Interviewer: An arginine stands among the leucines of one helix in our target, a minor capsid protein from Lactobacillaceae.

The target sequence: MTNKVDLSPLVTRLNNLNVLTNRLADVIVRDSDQYVPFLNGYLAGHVSRIKTGTGVTIVWTEPYAAYMYGGKVMVKAPDTMGQRRGYRKVVTNRPLNYNHTKHALAQKGWVDKAYLVNGHNWAALVAHGLGAT

The starting 94-residue minibinder: SDDDKGKNIISFDLIIRKYTDEDGNISLYVFLNFKMHDPETGETSFALPPMVYDPETDEWIIDESIDPEDFLDEDGNLIPVEGYEDVTVADLLN

Modelled complex:
């Protein structure tokens, strides 16, 4: 095989990928925080990072996190009204209202918003980290 | 996955690919791929332009000329692309 570029000098930098994934996960949580709905702080304060083989999974762990992320009011499905167990909820077209006292920018889709604002900064953080060691 | 439905999960991966052009020149890329579970629409992905190593400057440069959507399937996983192969750090040492 003909190889015109010697890649050996950068291999040590690539061994730092675990450090970079942890660092990036922290930055994503930080950049998202201002958009996370905040009434008593349980949602914003309960976030987990789960290491994967090549990356990180970030979870806001409150049971209602997905509901708040979707941003729409949910109601009981009509065919399950009055059931004590096993009822279902359906999404409506009505938006949720978020409290803005603590997080002025609280909104649905807080990580999507953080990505739109900061995605290039996240890429730059990784590129810098690969070069800094 | 079905276990993640109704959960607010974002994940990302850093994946190394070696690109060999038609002249045999080798470039090294790092792909940053995000997956997000959207409760309304299902799972979505965000892909950023990958970073390429520039041996002349010893820097990693964001390659804005690459459309990262060309590297993803409908589930947001990186797919095989002609000229690119997945490598590990161990592969690069050999």
């Amino acid at each position: 095989m003909t190889n015109k570029v010697d890649l050996s000098p950068l291999v040590t930098r690539l061994n730092n990928l675990n450090v970079l994934t942890n660092r990036l996960a922290d930055v994503i949580v930080r950049d998202s925080d201002q958009y996370v709905p905040f009434l008593n702080g349980y949602l914003a304060g309960h976030v987990s990072r789960i290491k994967t083989g090549t990356g990180v999974t970030i979870v806001w762990t409150e049971p209602y996190a997905a509901y708040m992320y979707g941003g729409k009011v949910m109601v009981k499905a009509p065919d399950t009204m009055g059931q004590r167990r096993g009822y279902r909820k359906v999404v409506t077209n009505r938006p949720l209202n978020y409290n803005h006292t603590k997080h002025a920018l609280a909104q649905k889709g807080w990580v999507d918003k953080a990505y739109l604002v900061n995605g290039h900064n996240w890429a730059a953080l990784v590129a810098h980290g690969l070069g800094a060691t | 996955s079905d276990d993640d439905k109704g959960k607010n999960i974002i994940s990302f991966d850093l994946i190394i690919r070696k690109y060999t052009d038609e002249d045999g020149n080798i470039s090294l890329y790092v792909f940053l791929n995000f997956k997000m579970h959207d409760p309304e629409t299902g799972e979505t992905s965000f892909a950023l332009p990958p970073m390429v190593y520039d041996p002349e400057t010893d820097e990693w440069i964001i390659d804005e000329s690459i459309d990262p959507e060309d590297f993803l399937d409908e589930d947001g996983n990186l797919i095989p692309v002609e000229g690119y192969e997945d490598v590990t750090v161990a592969d690069l040492l050999n």

Designer: Every structure and effect here comes from a model's prediction of the interface, not from measurement. Swaps are always in the binder, and the best design so far is the reference.

Interviewer: Binder I10, on the first strand, touches target I58 and V111; M36 touches target V111 and D112. Do I10N and M36L cost us binding?

Designer: No, predicted binding improves, making this candidate the reference. N10 keeps the backbone bond to target I58 and hydrogen-bonds to target Y69, while L36 meets target Y115. Either could help.

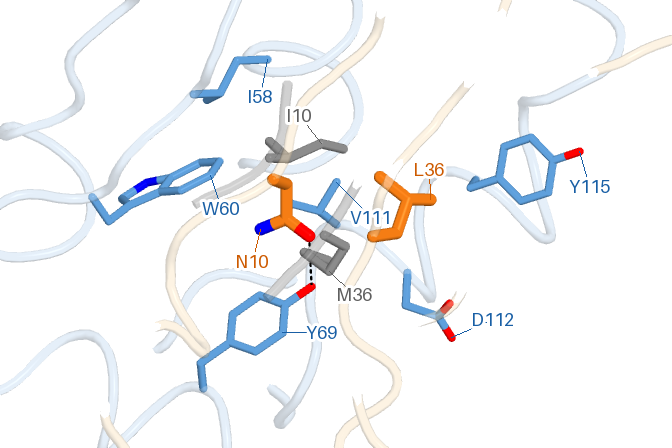
I10N and M36L near target I58, Y69, V111 and Y115, with old side chains gray, new ones orange and target residues blue. The close-ups each come from a single predicted structure, whose polar contacts are dashed; some don't hold up in repeat predictions, and the text doesn't count them.

Interviewer: D13 hydrogen-bonds to target T54, D38 sits near like-charged target D112, and E40 pairs with target K72 and K108. Are D13W, D38N and E40D worth pursuing?

Designer: Not for binding, which is predicted unchanged. N38 bonds to target D112, but W13 loses its side-chain bond and D40 keeps only target K108. These may cancel.

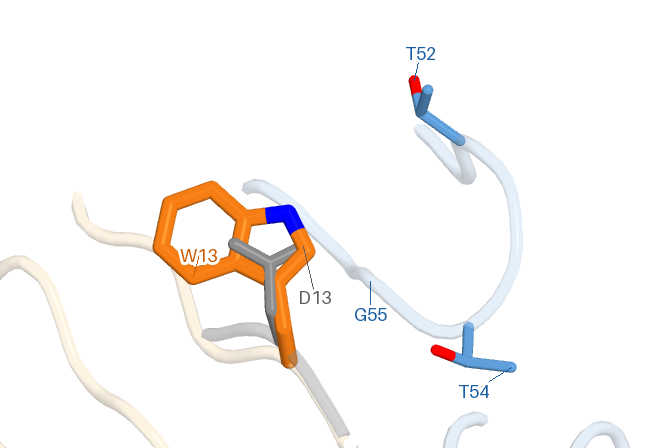
D13W beside target T52, T54 and G55.

Interviewer: F46 and L48 touch target Y115; D3 has no steady partner. Your verdict on D3T, F46W and L48Y?

Designer: About the same, as modelled. W46 keeps that contact, and Y48 hydrogen-bonds to target H120, perhaps too exposed a bond to count.

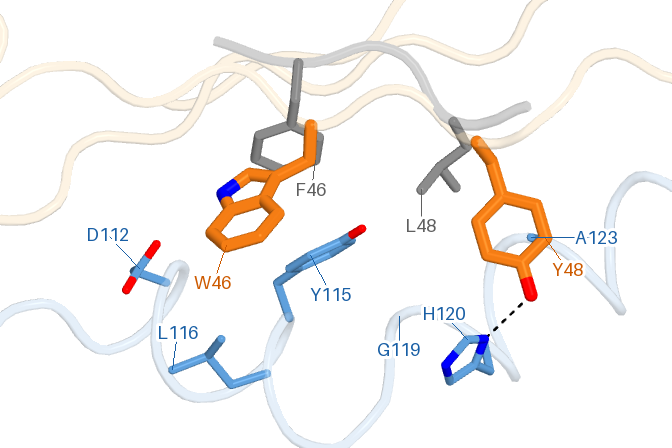
L48Y and F46W near target Y115, H120 and A123.

Interviewer: N25 bonds to target N3, E40 has its lysines, and W60 touches target L14 and L130. Do N25D, E40D and W60F make the binder stick better?

Designer: No, predicted binding stays roughly level. D25 and D40 shed polar contacts, while F60 rests against target L10 and L130, suggesting a smaller ring suffices.

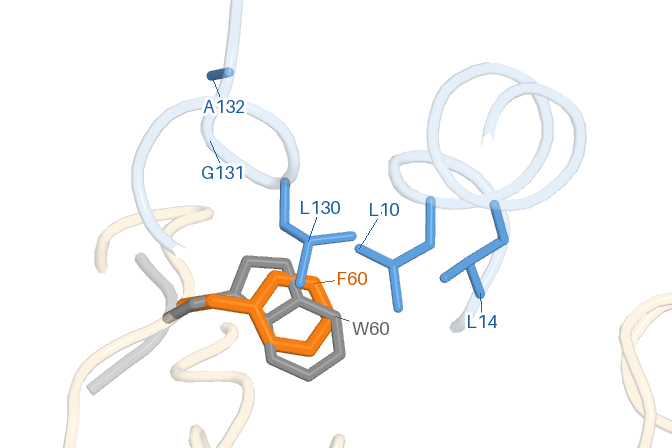
W60F among target L10, L14 and L130.

Interviewer: F34 touches target Y115 and W122; Y53 touches target L10. What do F34H and Y53F do to complex formation?

Designer: It is predicted to be strongly disfavoured. The binder shifts, H34 meets target Y69 instead, and F53 loses steady contact. Polar histidine may suit that aromatic patch poorly, though neither swap is isolated.

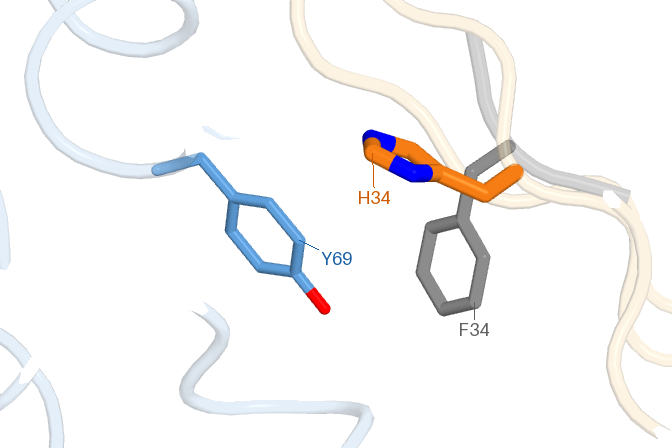
F34H near target Y69, with the old binder laid onto the new pose.

Interviewer: I16 touches target L14 and L17, while D3 is unengaged. Is there a cost to D3Y and I16Y?

Designer: Yes, predicted binding weakens. Y3 finds no partner, and Y16 reaches the same leucines, but binder L14 and W60 lose hydrophobic contacts. The larger ring may crowd them.

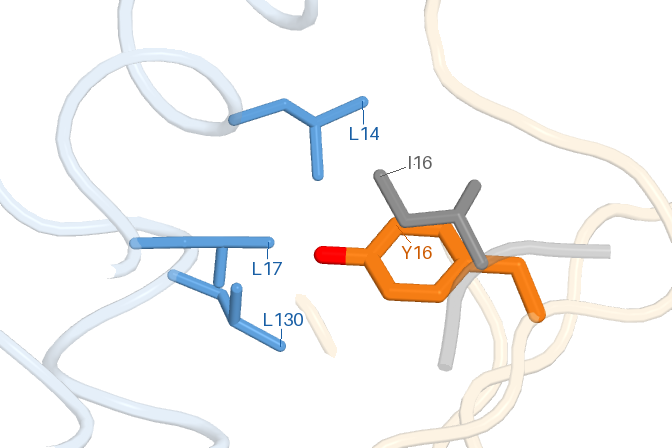
I16Y beside target L14, L17 and L130.

Interviewer: F12 nestles among target T21, L24, A25, I28 and V56; S1 has no steady contact. Do S1V and F12L merit pursuing?

Designer: No, predicted binding is far worse. V1 stays unengaged, and L12 retains only target L24 and V56. Leucine probably underfills the pocket.

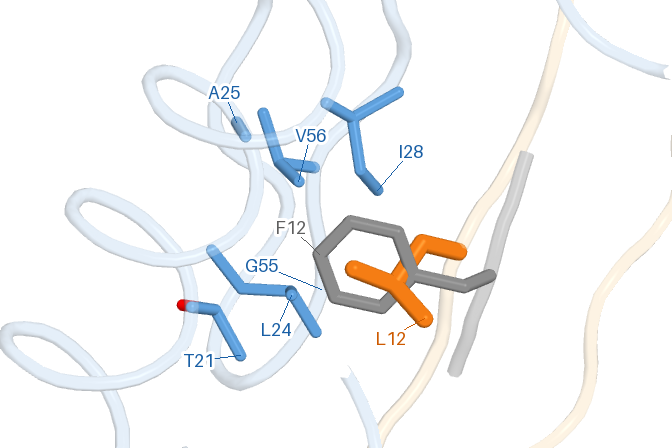
F12L among target T21, L24, A25, I28 and V56.

Interviewer: N10 bonds to target Y69, M51 touches target V126 and A127, and W60 touches target L14 and L130. Tighter or looser with N10I, M51V and W60F?

Designer: Tighter, by prediction, so this becomes the reference. I10 keeps the backbone pairing, V51 touches target A127, and F60 meets target L10, A127 and L130. Hydrophobic fit may improve collectively, and the asparagine appears dispensable.

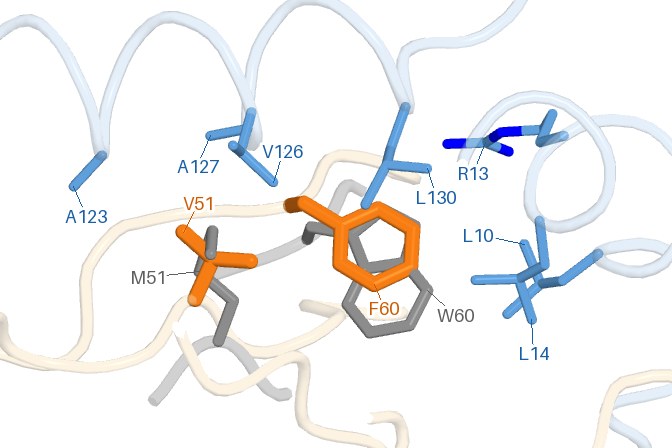
W60F and M51V near target L10, V126, A127 and L130.

Interviewer: L48 touches target Y115 and G119, E59 grazes target R13, and F60 sits as just described. Do L48F, E59G and F60Y improve binding?

Designer: No, predicted binding falls sharply. F48 leaves target Y115, and Y60 leaves target A127. Glycine may loosen the strand, or the hydroxyl may sit badly among leucines; I can't separate them.

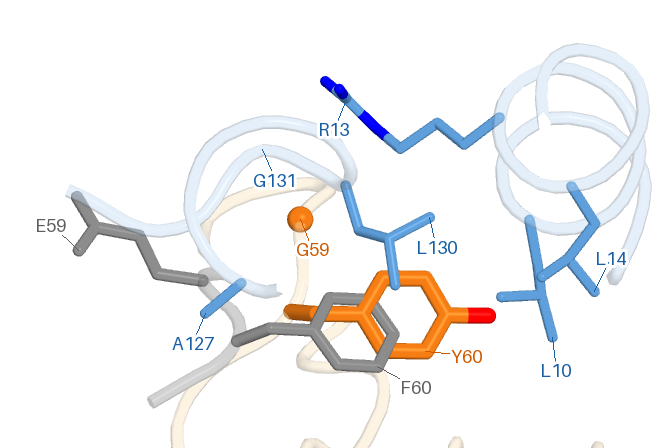
F60Y and E59G near target L10, R13, A127 and L130.

Interviewer: Back to I16, against target L14 and L17. What do you predict for I16L alone?

Designer: Complex formation should be about unaffected. L16 keeps only target L17, so a similarly sized aliphatic group seems adequate.

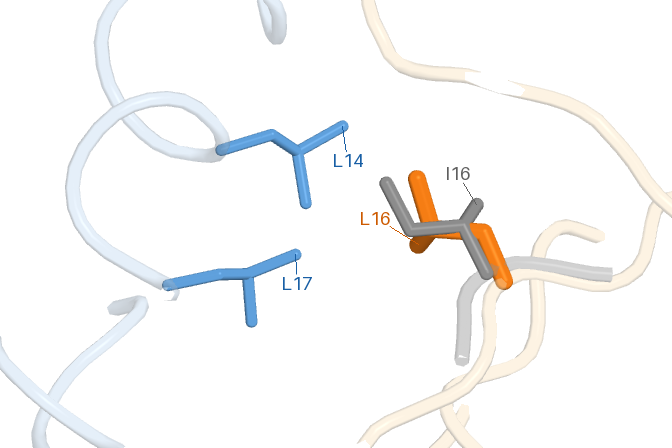
I16L beside target L14 and L17.

Interviewer: K7 touches target V59 and T61, F60 touches target L10, A127 and L130, and E64 bonds to target H120. Do K7Y, F60W and E64T cost anything?

Designer: Yes, binding is predicted to drop. Y7 moves to target A65, A66 and Y69, binder N8 loses its backbone pairing with target W60, and T64 loses the bond. Tryptophan served earlier at binder position 60, so I suspect the other swaps.

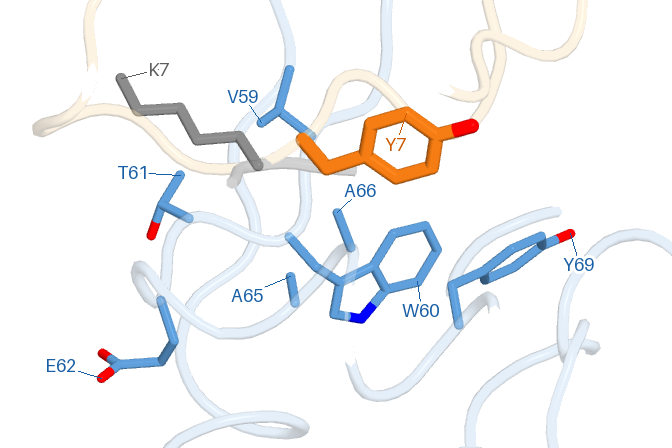
K7Y near target V59, T61, A65, A66 and Y69.

Interviewer: L36 touches target Y69, and E40 brushes target V91. Are L36F and E40I worth taking forward?

Designer: Not for binding; the prediction is level. F36 moves to target V111 and D112, and I40 leans on target V91, apparently trading comparable contacts.

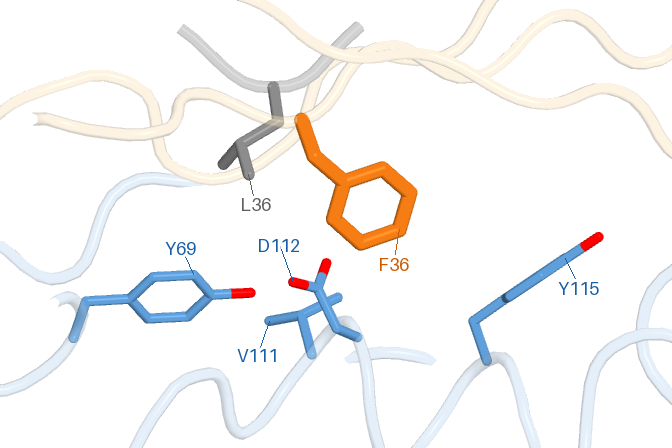
L36F near target Y69, V111, D112 and Y115.

Interviewer: L92, in the binder's helix, touches target L7. Your call on L92N?

Designer: The same predicted binding. N92 disengages, and binder V89 and L93 leave target V11, so this helix probably contributes little.

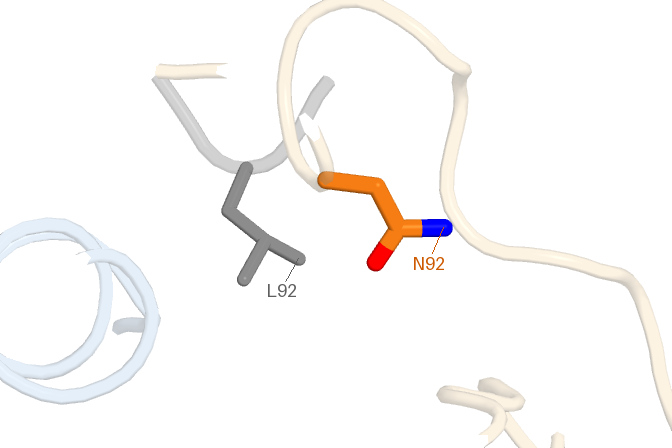
L92N, with the old binder laid onto the new pose and no target residue close enough to draw.

Interviewer: K5 skims target P63, A47's backbone bonds to target Y115, and V51 touches target A127. Do K5I, A47G and V51A strengthen the hold?

Designer: No, it weakens in the model. I5 meets target A66 and A51 keeps its partner, but G47 loses its bond and binder N8 again unpairs from target W60. Those losses may explain it.

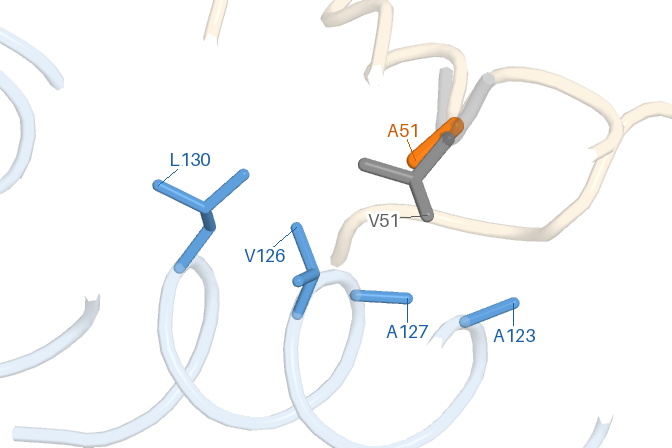
V51A near target A123, V126, A127 and L130.

Interviewer: P49, on the third strand, only grazes target A123. How does P49Y affect the complex?

Designer: Formation is predicted to be favoured, and this becomes the reference. Y49 hydrogen-bonds to target Y115 and lies against it and target H120 and A123. It likely covers helical surface that proline left open.

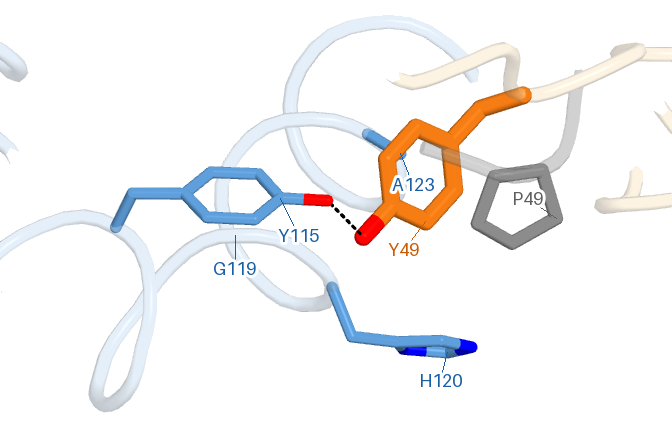
P49Y beside target Y115, G119, H120 and A123.

Interviewer: Binder L14 touches target T21 and V126; L92 touches target L7. Do we lose binding with L14N and L92Y?

Designer: No, predicted binding holds. N14 keeps its backbone bond to target T54 and hydrogen-bonds to target T21, while Y92 also reaches target L14. These may offset losing target V126.

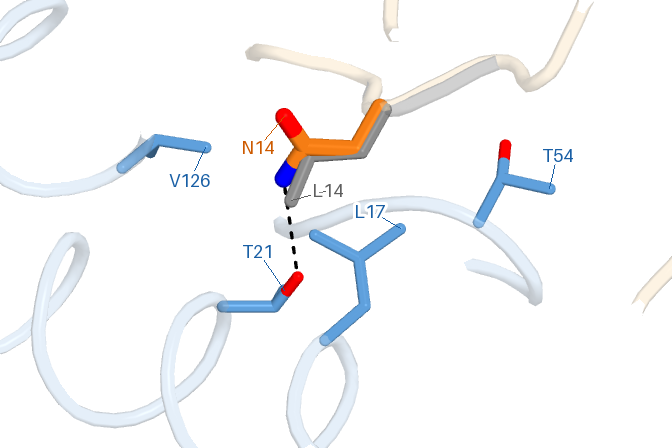
L14N among target L17, T21, T54 and V126.

Interviewer: I10 touches target I28, I58 and V111; I26 only skirts the target's N-terminus. Should we pursue I10F and I26F?

Designer: Not for binding, predicted to stay level. F10 keeps the backbone bond and reaches target Y115 and W122, while F26 remains peripheral. The contacts don't explain why that reach gains nothing.

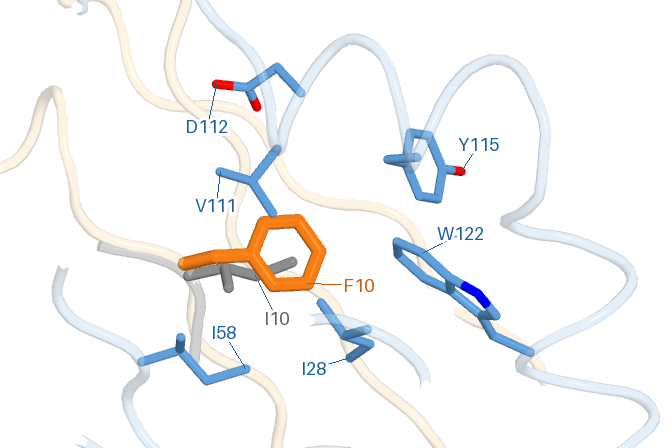
I10F among target I28, I58, V111, Y115 and W122.

Interviewer: Which design comes out best?

Designer: The P49Y candidate, which also carries M36L, M51V and W60F, with isoleucine restored at position 10. Its modelled interface is confident, and its predicted binding far exceeds the start's.

Its sequence: SDDDKGKNIISFDLIIRKYTDEDGNISLYVFLNFKLHDPETGETSFALYPVVYDPETDEFIIDESIDPEDFLDEDGNLIPVEGYEDVTVADLLN

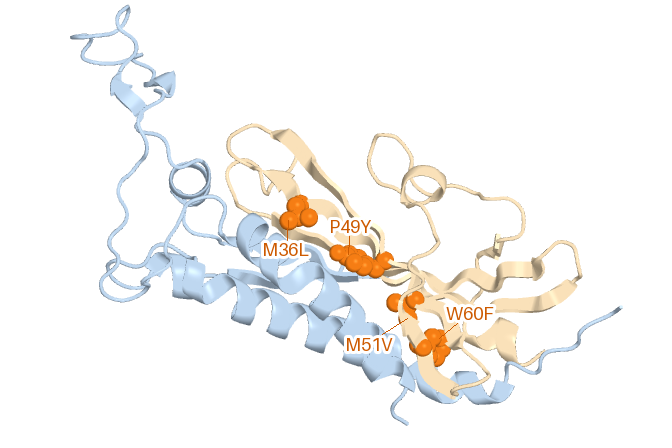
The final complex, target pale blue and binder pale orange, with side chains that differ from the start as orange spheres.

Interviewer: So what does this target want?

Designer: The predictions favor a strand pairing through binder positions 10, 12 and 14 with target I58, V56 and T54, with phenylalanine at 12 filling the neighbouring pocket. They favor F34 against target Y115 and W122, a moderate aliphatic side chain at 16, and phenylalanine or tryptophan at 60 against target L130. The clearest single gain is tyrosine at 49.

Side chains at binder positions 10, 36, 40 and 92 look permissive. Avoid shrinking F12, putting histidine at 34, enlarging 16, adding glycine to strands or unpairing N8, though each warning comes from combined swaps.